The target was the chloroplastic NAD(P)H-quinone oxidoreductase subunit I.

Target sequence: MPITICWALSAQALKILREPINLALFRRPLGRVYVIPERCKECGFCWSFCPMDVLERSDEFNPNGYRYPKVKSGKENDCVNCKMCSLICPELAIYTVEVS

Starting nanobody, numbered sequentially along the chain: QVQLVESGGGLAQAGGSLRLSCAASGRGIYIHAMAWFRQPPGKEREFVAAGRRKSGITYYADSVKGRFTISRDNAKNTVYLQMNSLKPEDTAVYYCAALILDYDYYYPYYIYWGQGTQVTVSS

Predicted starting complex, target first:
Amino acid sequence: MPITICWALSAQALKILREPINLALFRRPLGRVYVIPERCKECGFCWSFCPMDVLERSDEFNPNGYRYPKVKSGKENDCVNCKMCSLICPELAIYTVEVS
Amino acid sequence: QVQLVESGGGLAQAGGSLRLSCAASGRGIYIHAMAWFRQPPGKEREFVAAGRRKSGITYYADSVKGRFTISRDNAKNTVYLQMNSLKPEDTAVYYCAALILDYDYYYPYYIYWGQGTQVTVSS
């Protein structure tokens, strides 16, 4: 990772500089995802639109027979609290809060 | 500052068509996703359609599938909603929302909203 940045003086370095490489040098807010499973109808919008790819369909069903979203294993700290999941969810079954 | 401006609303007859536009303005913006929502009279805001920038994935509410099409022009930071086979039930204020990456040292995505455009469909 840091070695790649040191080599980034090539033309390809401009592409890398647009990525959040420098994000490792700065603190950023984290979000924590909360799901209300009984509201979910498994539309898939939340995990399809997550910009950090934090969410997936769980293997578990709610009481109405729908598989609700869960946080991917190993991605518990990758949420950036953008609120896209709550905005796009038609059932308001998922939201995030800022974790300082 | 990012601003979203909707246009193209108005009055249509049942069976007719309208095309909504939502233009995002601002310096150095990258739009991850755009979505359309609507608020029918006396009802809660509801999802209509959404599209992702990179994958081209689109989603539609069941009530509009086959009749509405979301598309975008990334060079103009504009999303469109083509509404065909309009029904009186489509009468609502239509809102555009965008998930936008802010290019500072902080890595935040923020959701921005337009002010809404009225669509009225008469029978």

All structures and outcomes below were computed, and none was tested experimentally.

## Mutant 1

Tyr105Gly removed a CDR3 ring that lay against the target's Phe26. Relative to the starting design, which served as the first reference, the predicted effect was neutral. The binder shifted and glycine made no lasting contact, so the ring appeared dispensable. The reference was kept.

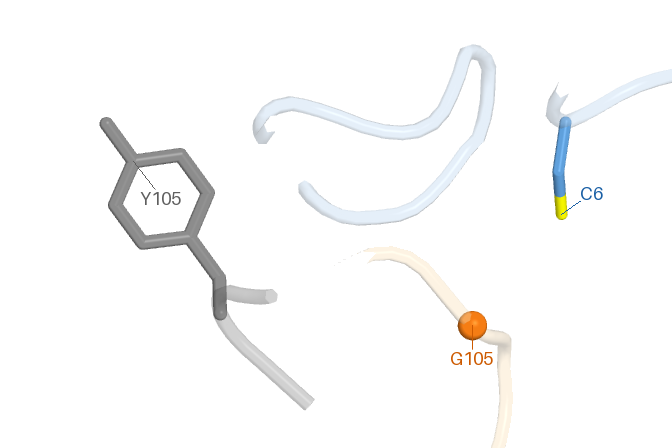
Tyr105Gly near the target's Cys6, with the old side chain gray, the new one orange and the target's residues blue. The close-ups each come from a single predicted structure, whose polar contacts are dashed; a bond that most other predictions lack is treated as absent in the text.

## Mutant 2

His32Ile, Tyr107Trp and Ile111Asp were combined. His32 in CDR1 had hydrogen-bonded to the backbone of the target's Phe49 and touched Pro51. In CDR3, Tyr107 had grazed the target's Met52 and Val80, while Ile111 had met Lys83, Met84 and Leu87.

The predicted effect was negative, and the changes were dropped. No reliable binding arrangement emerged. Losing a hydrogen bond or placing a charge against hydrophobic residues could each have been responsible.

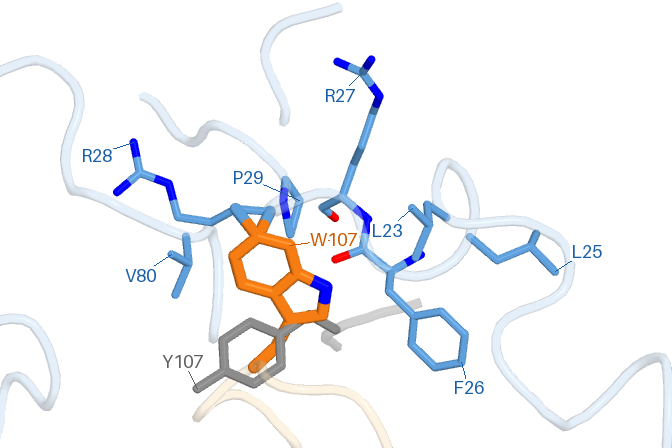
Tyr107Trp with the target's Phe26, Arg27, Arg28, Pro29 and Val80.

## Mutant 3

Leu101Ile altered a CDR3 residue with no persistent target contact. The predicted effect was negative, so leucine stayed. The binder's placement became uncertain, which the contacts did not explain.

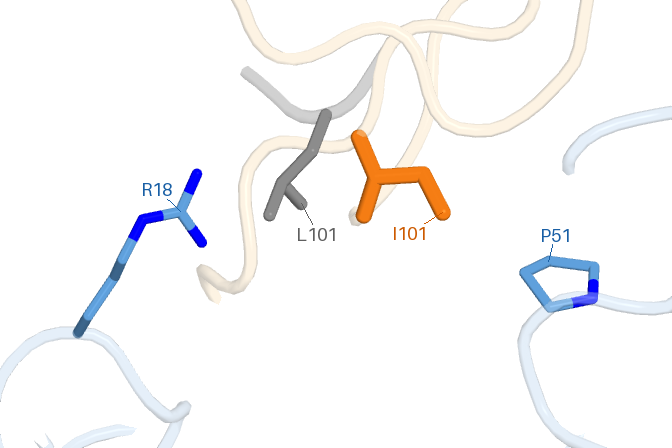
Leu101Ile with the target's Arg18 and Pro51.

## Mutant 4

Tyr30His exchanged a CDR1 ring that made no regular contact with the target. This was predicted to be neutral and was not adopted. Although the binder moved, histidine also found no partner, suggesting that the position contributed little.

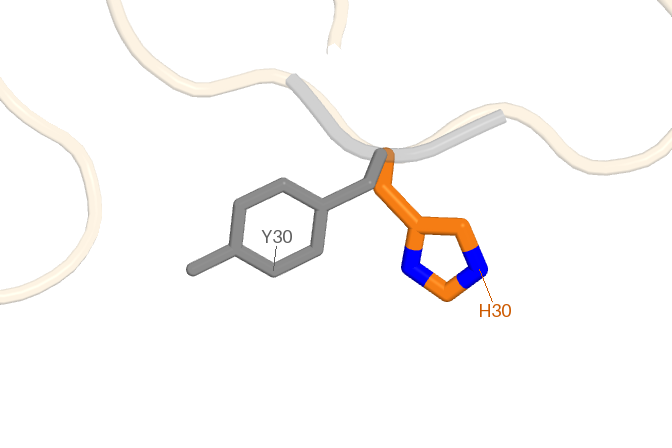
Tyr30His, with no target residue close enough to be drawn.

## Mutant 5

This mutant carried Arg52Tyr, Leu99Ile and Tyr107Gly. Arg52 in CDR2 had rested on the target's Ser48 and Phe49, hydrogen-bonding to the Ser48 backbone. Leu99 in CDR3 had contacted the target's Pro51, Cys82 and Met84, and Tyr107 had brushed Met52 and Val80.

Together they had a negative predicted effect and were discarded. The complex could not be modelled with confidence, and no single change could be blamed.

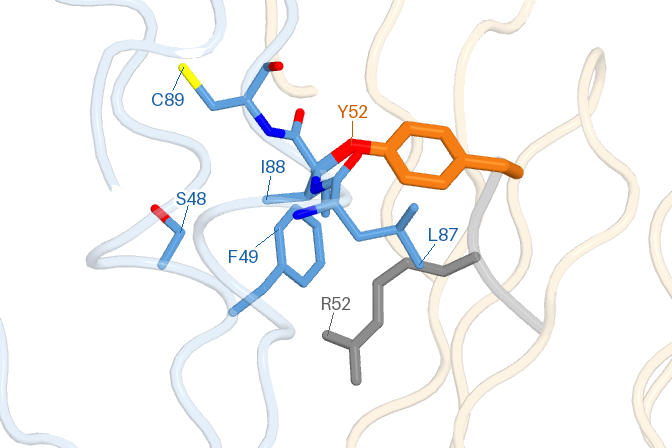
Arg52Tyr with the target's Ser48, Phe49, Leu87 and Ile88.

## Mutant 6

Tyr107Trp, Tyr109Phe and Ile111Ser all fell in CDR3. On the target, Tyr107 had skimmed Met52 and Val80, Tyr109 had covered Pro51 and Met52, and Ile111 had touched Lys83, Met84 and Leu87.

The predicted effect was negative, leaving the reference unchanged. No dependable docking was found. As in mutant 2, position 111 had turned polar beside a hydrophobic surface, but both mutants also carried Trp107, so the cause remained open.

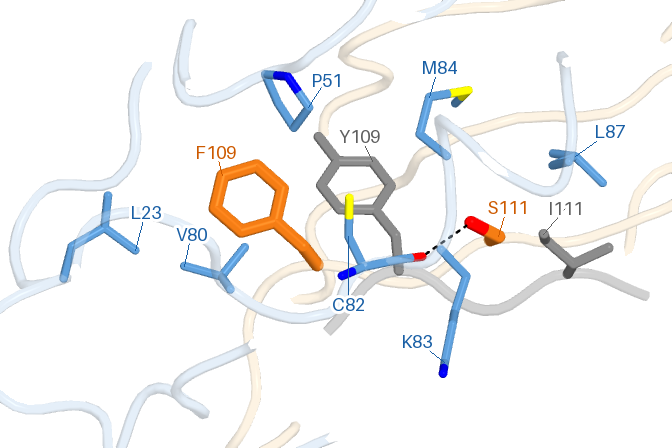
Ile111Ser and Tyr109Phe with the target's Pro51, Val80, Met84 and Leu87.

## Mutant 7

Arg52Tyr was made alone, replacing the side chain that touched the target's Ser48 and Phe49 and bonded to the Ser48 backbone. Its predicted effect was negative, and arginine was retained. The binder had no well-defined placement, perhaps because a rigid ring could not reproduce that hydrogen bond. This change alone could have accounted for mutant 5.

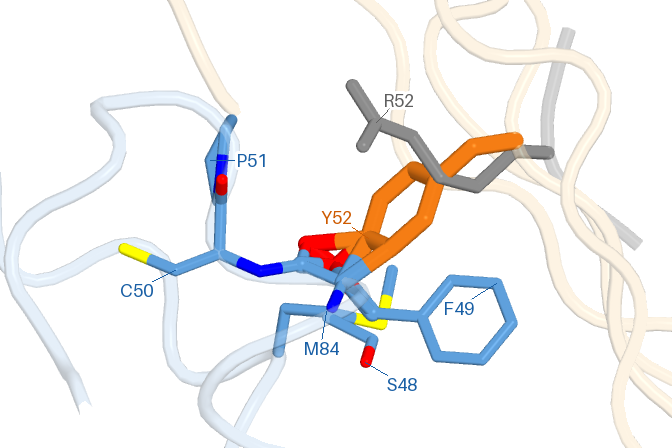
Arg52Tyr with the target's Ser48, Phe49, Cys50 and Pro51.

## Mutant 8

Tyr59Ile replaced a CDR2 residue that lay against the target's Phe45 and Phe49 and hydrogen-bonded to Ser48. The predicted effect was strongly positive, and this mutant became the reference.

The binder repositioned, with isoleucine keeping both phenylalanine contacts and giving up the hydrogen bond. A compact, branched hydrophobic side chain probably fitted this helical surface better than the long tyrosine.

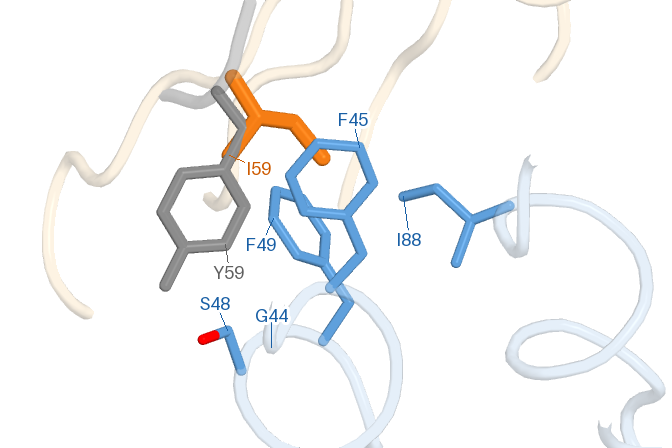
Tyr59Ile with the target's Phe45, Ser48, Phe49 and Ile88.

## Mutant 9

Pro108Trp changed a CDR3 residue that only grazed the target's Arg28. A positive effect was predicted, and Trp108 joined Ile59 in the reference.

In a shifted complex, tryptophan spread across the target's Arg27, Arg28 and Pro29 and hydrogen-bonded to the Arg27 backbone. Its broad ring likely suited the proline and the long arginine side chains, engaging a loop that Pro108 had hardly reached.

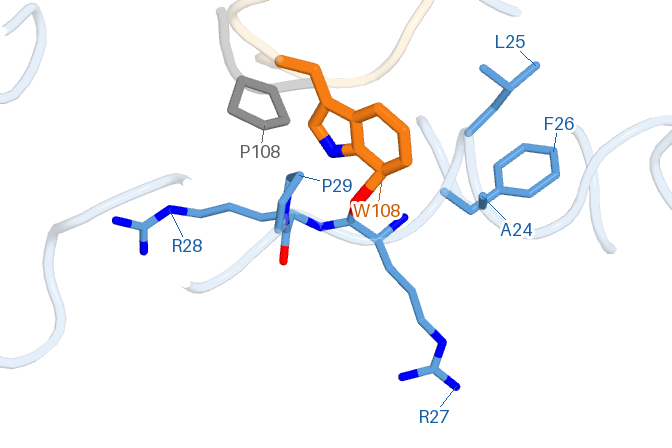
Pro108Trp with the target's Phe26, Arg27, Arg28 and Pro29.

## Mutant 10

Arg52Asn shortened the residue that now touched the target's Phe49 and still bonded to the Ser48 backbone. The predicted effect was neutral, so Arg52 remained.

Asparagine preserved both interactions, although the binder's framework Phe47 lost the target's Phe45. Donating a hydrogen bond from position 52 seemed to matter more than carrying a charge.

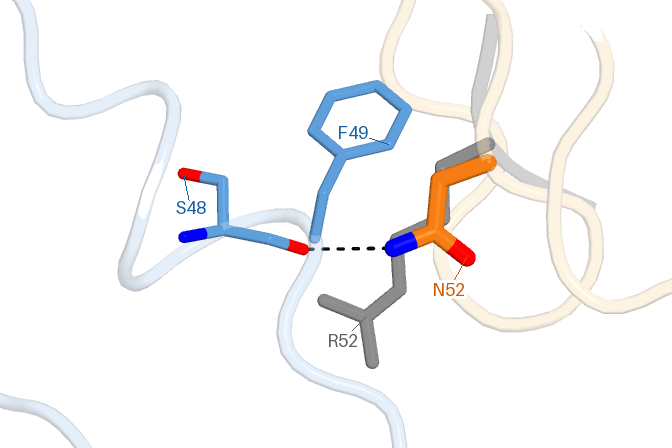
Arg52Asn with the target's Ser48 and Phe49.

## Mutant 11

Arg52Tyr was made in the reference containing Ile59 and Trp108, where arginine bonded to the target's Ser48 backbone and contacted Phe49. Here the predicted effect was strongly negative, and the change was rejected.

Tyrosine touched both residues but formed no hydrogen bond. The binder's His32 also lost its bond to the Phe49 backbone, and its Phe47 left the target's Phe45. Since mutant 10 had tolerated that last loss, the missing hydrogen bonds were the likelier cause.

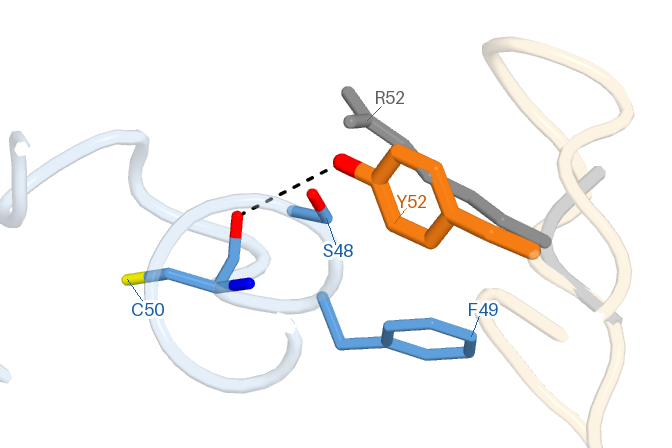
Arg52Tyr with the target's Ser48, Phe49 and Cys50.

## Mutant 12

Leu99Met altered the CDR3 residue seated against the target's Pro51, Cys82 and Met84. A large negative effect was predicted, and leucine was kept. Methionine reached the same residues, so the contacts offered no explanation, though its flexible chain may have filled the site less snugly.

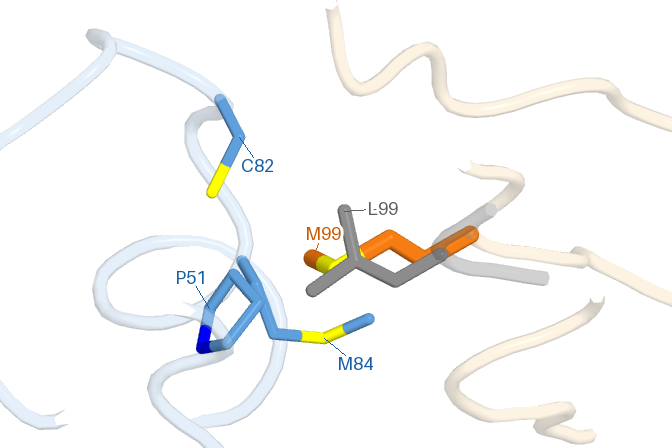
Leu99Met with the target's Pro51, Cys82 and Met84.

## Mutant 13

Tyr106Asp changed a CDR3 residue that had touched the target's Arg27 in the starting design but no longer did so consistently. The predicted effect was neutral, and the reference stood.

Aspartate only brushed Arg27, without a salt bridge. The binder's Tyr30 picked up the target's Arg18, Glu19 and Pro20, while Tyr109 lost Met52. These differences may have cancelled out.

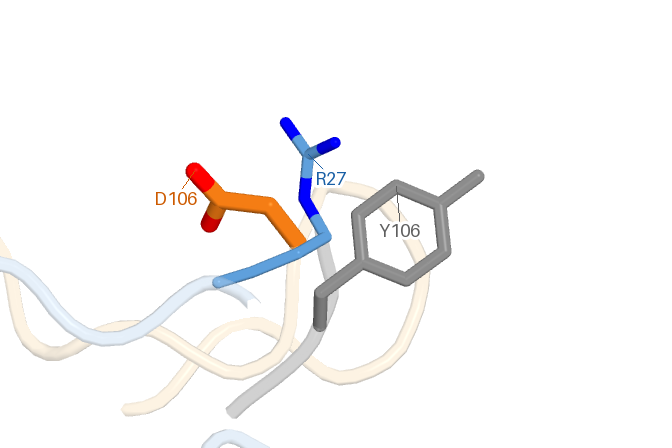
Tyr106Asp with the target's Arg27.

## Mutant 14

Tyr109Ile removed the CDR3 ring covering the target's Pro51 and Met52. The predicted effect proved strongly negative, so Tyr109 stayed.

Isoleucine kept both partners and added Val80. As the binder moved, its Arg52 gained a salt bridge to the target's Asp53, and Ile111 reached Met84. However, His32 lost its bond to the target's Phe49 backbone, and Trp108 lost Arg28. The tyrosine may have held the binder in an orientation worth more than the added contacts.

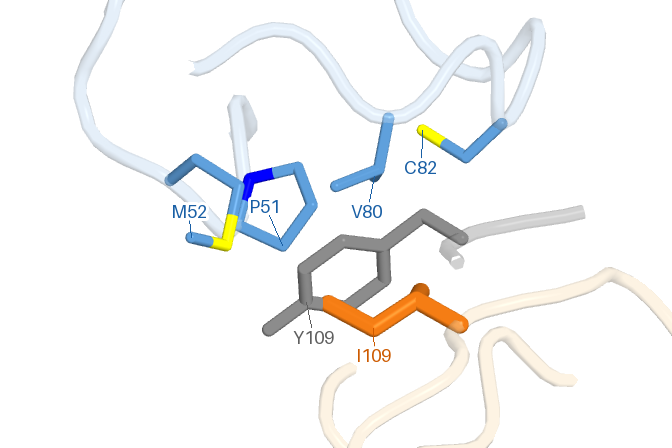
Tyr109Ile with the target's Pro51, Met52, Val80 and Cys82.

## Mutant 15

Asp104Ser removed a CDR3 charge that had no lasting partner on the target. The effect was predicted to be neutral, and the change was not carried forward. Serine also stayed unengaged, consistent with a position outside the interface.

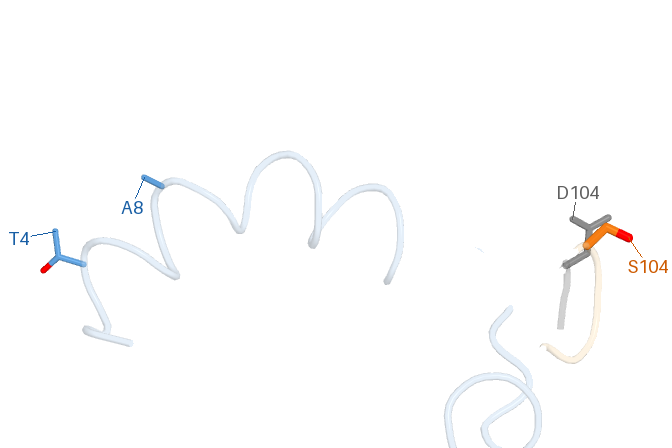
Asp104Ser with the target's Thr4 and Ala8.

## Mutant 16

Ala33Asn enlarged a small CDR1 residue that sat against the target's Phe49. The predicted effect was large and negative, and alanine was retained.

Asparagine touched the target's Phe49 and Met84 and bonded to the Phe49 backbone, while neighbouring His32 lost its own bond there. The Arg52 salt bridge and Ile111 contact seen in mutant 14 reappeared without compensating. A larger, polar group probably crowded this hydrophobic spot.

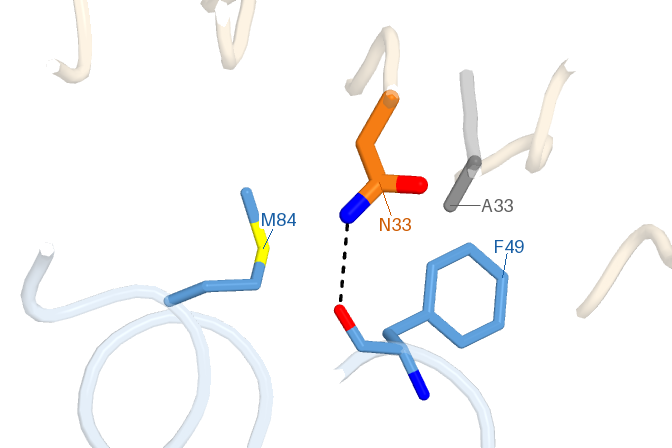
Ala33Asn with the target's Phe49 and Met84.

## Mutant 17

Gly51Pro and Ile59Leu in CDR2 were combined with Asp104Glu. Gly51 had skimmed the target's Phe49, Ile59 by now contacted Phe45, Phe49 and Ile88, and Asp104 had no regular partner. The set had a strongly negative predicted effect and was dropped.

The binder shifted. Its Pro51 still grazed the target's Phe49, Leu59 lost Ile88, and Glu104 brushed Gln12. The binder's Arg53 took over the Ser48 backbone bond from Arg52, which also left Phe49, while Ile111 gained Met84. Proline may have distorted CDR2, but no change was isolated.

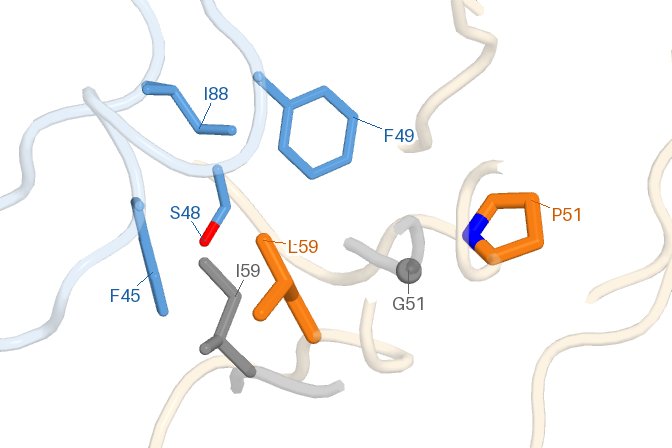
Ile59Leu and Gly51Pro with the target's Phe45, Ser48, Phe49 and Ile88.

## Mutant 18

Ile59Glu accompanied Asp104Ala and Tyr105Trp. Ile59 had nestled against the target's Phe45, Phe49 and Ile88, whereas the two CDR3 residues made no persistent contact. The predicted effect was strongly negative, and none was kept.

No trustworthy complex emerged. A carboxylate among hydrophobic residues was the likeliest cause, though it was not tried alone.

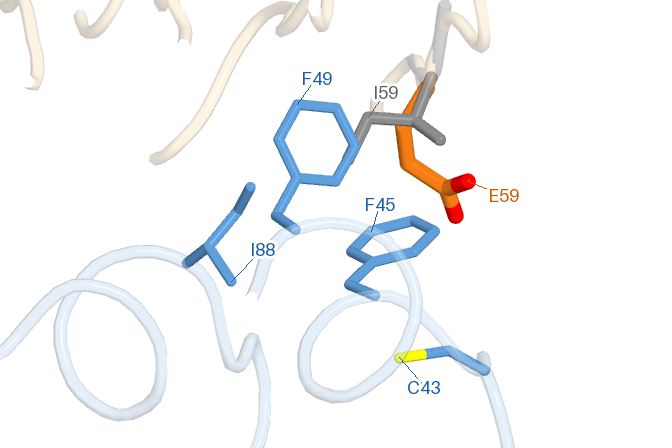
Ile59Glu with the target's Phe45, Phe49 and Ile88.

## Mutant 19

Ile31Thr in CDR1 was combined with Tyr110Ser and Ile111Met in CDR3. Ile31 had no lasting contact, Tyr110 had grazed the target's Pro29, and Ile111 had touched Lys83 and Leu87. The predicted effect was positive, and all three entered the reference.

The binder shifted, with Thr31 and Ser110 making no regular contact and Met111 lying against the target's Met84 and Leu87. Methionine may have suited that hydrophobic pair, but the credit could not be divided among the changes.

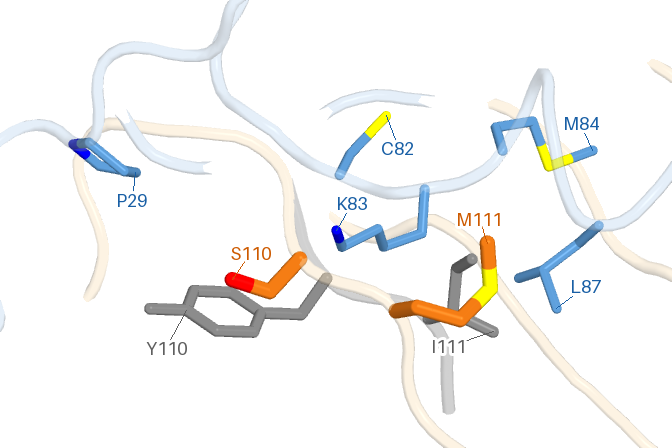
Ile111Met and Tyr110Ser with the target's Pro29, Lys83, Met84 and Leu87.

## Final design

Mutant 19 was the best overall, carrying Ile31Thr, Tyr59Ile, Pro108Trp, Tyr110Ser and Ile111Met. Its predicted advantage over the start was large, and its interface was modelled with confidence.

Final sequence: QVQLVESGGGLAQAGGSLRLSCAASGRGIYTHAMAWFRQPPGKEREFVAAGRRKSGITIYADSVKGRFTISRDNAKNTVYLQMNSLKPEDTAVYYCAALILDYDYYYWYSMYWGQGTQVTVSS

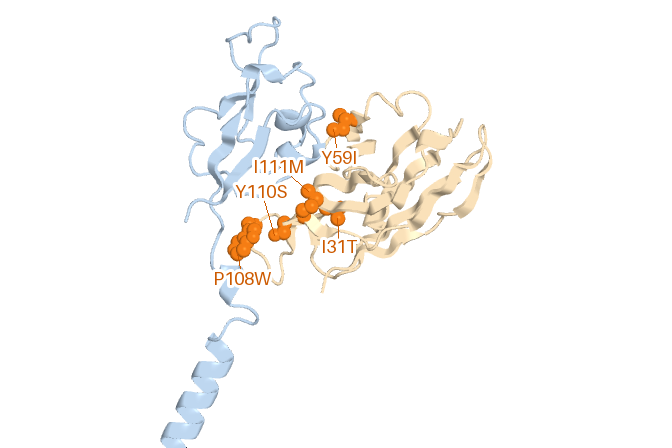
The final complex, with the target pale blue, the binder pale orange and the side chains that differ from the start as orange spheres.

## What the predictions favored

The predictions favored close hydrophobic cover of the target's Phe45, Phe49 and Ile88, supplied by branched Ile59, small Ala33 and Ala50, and framework Phe47. They also favored hydrogen bonds from His32 to the target's Phe49 backbone and from arginine or asparagine at binder position 52 to the Ser48 backbone.

In CDR3, the preferred residues were Leu99 against the target's Pro51, Cys82 and Met84, Trp108 across Arg27 to Pro29, and Tyr109 over Pro51 and Met52. Hydrophobic Met111 covered the target's Met84 and Leu87, with framework Phe37 and Trp113 also meeting Leu87. Binder positions 30 and 104 to 106 tolerated the single changes tried.

The predictions disfavored tyrosine at 52, asparagine at 33, methionine at 99 and isoleucine at 101 or 109. Polar or charged residues at 59 or 111 were suspect, though tried only in combinations. Added contacts did not help when the His32 backbone bond was lost.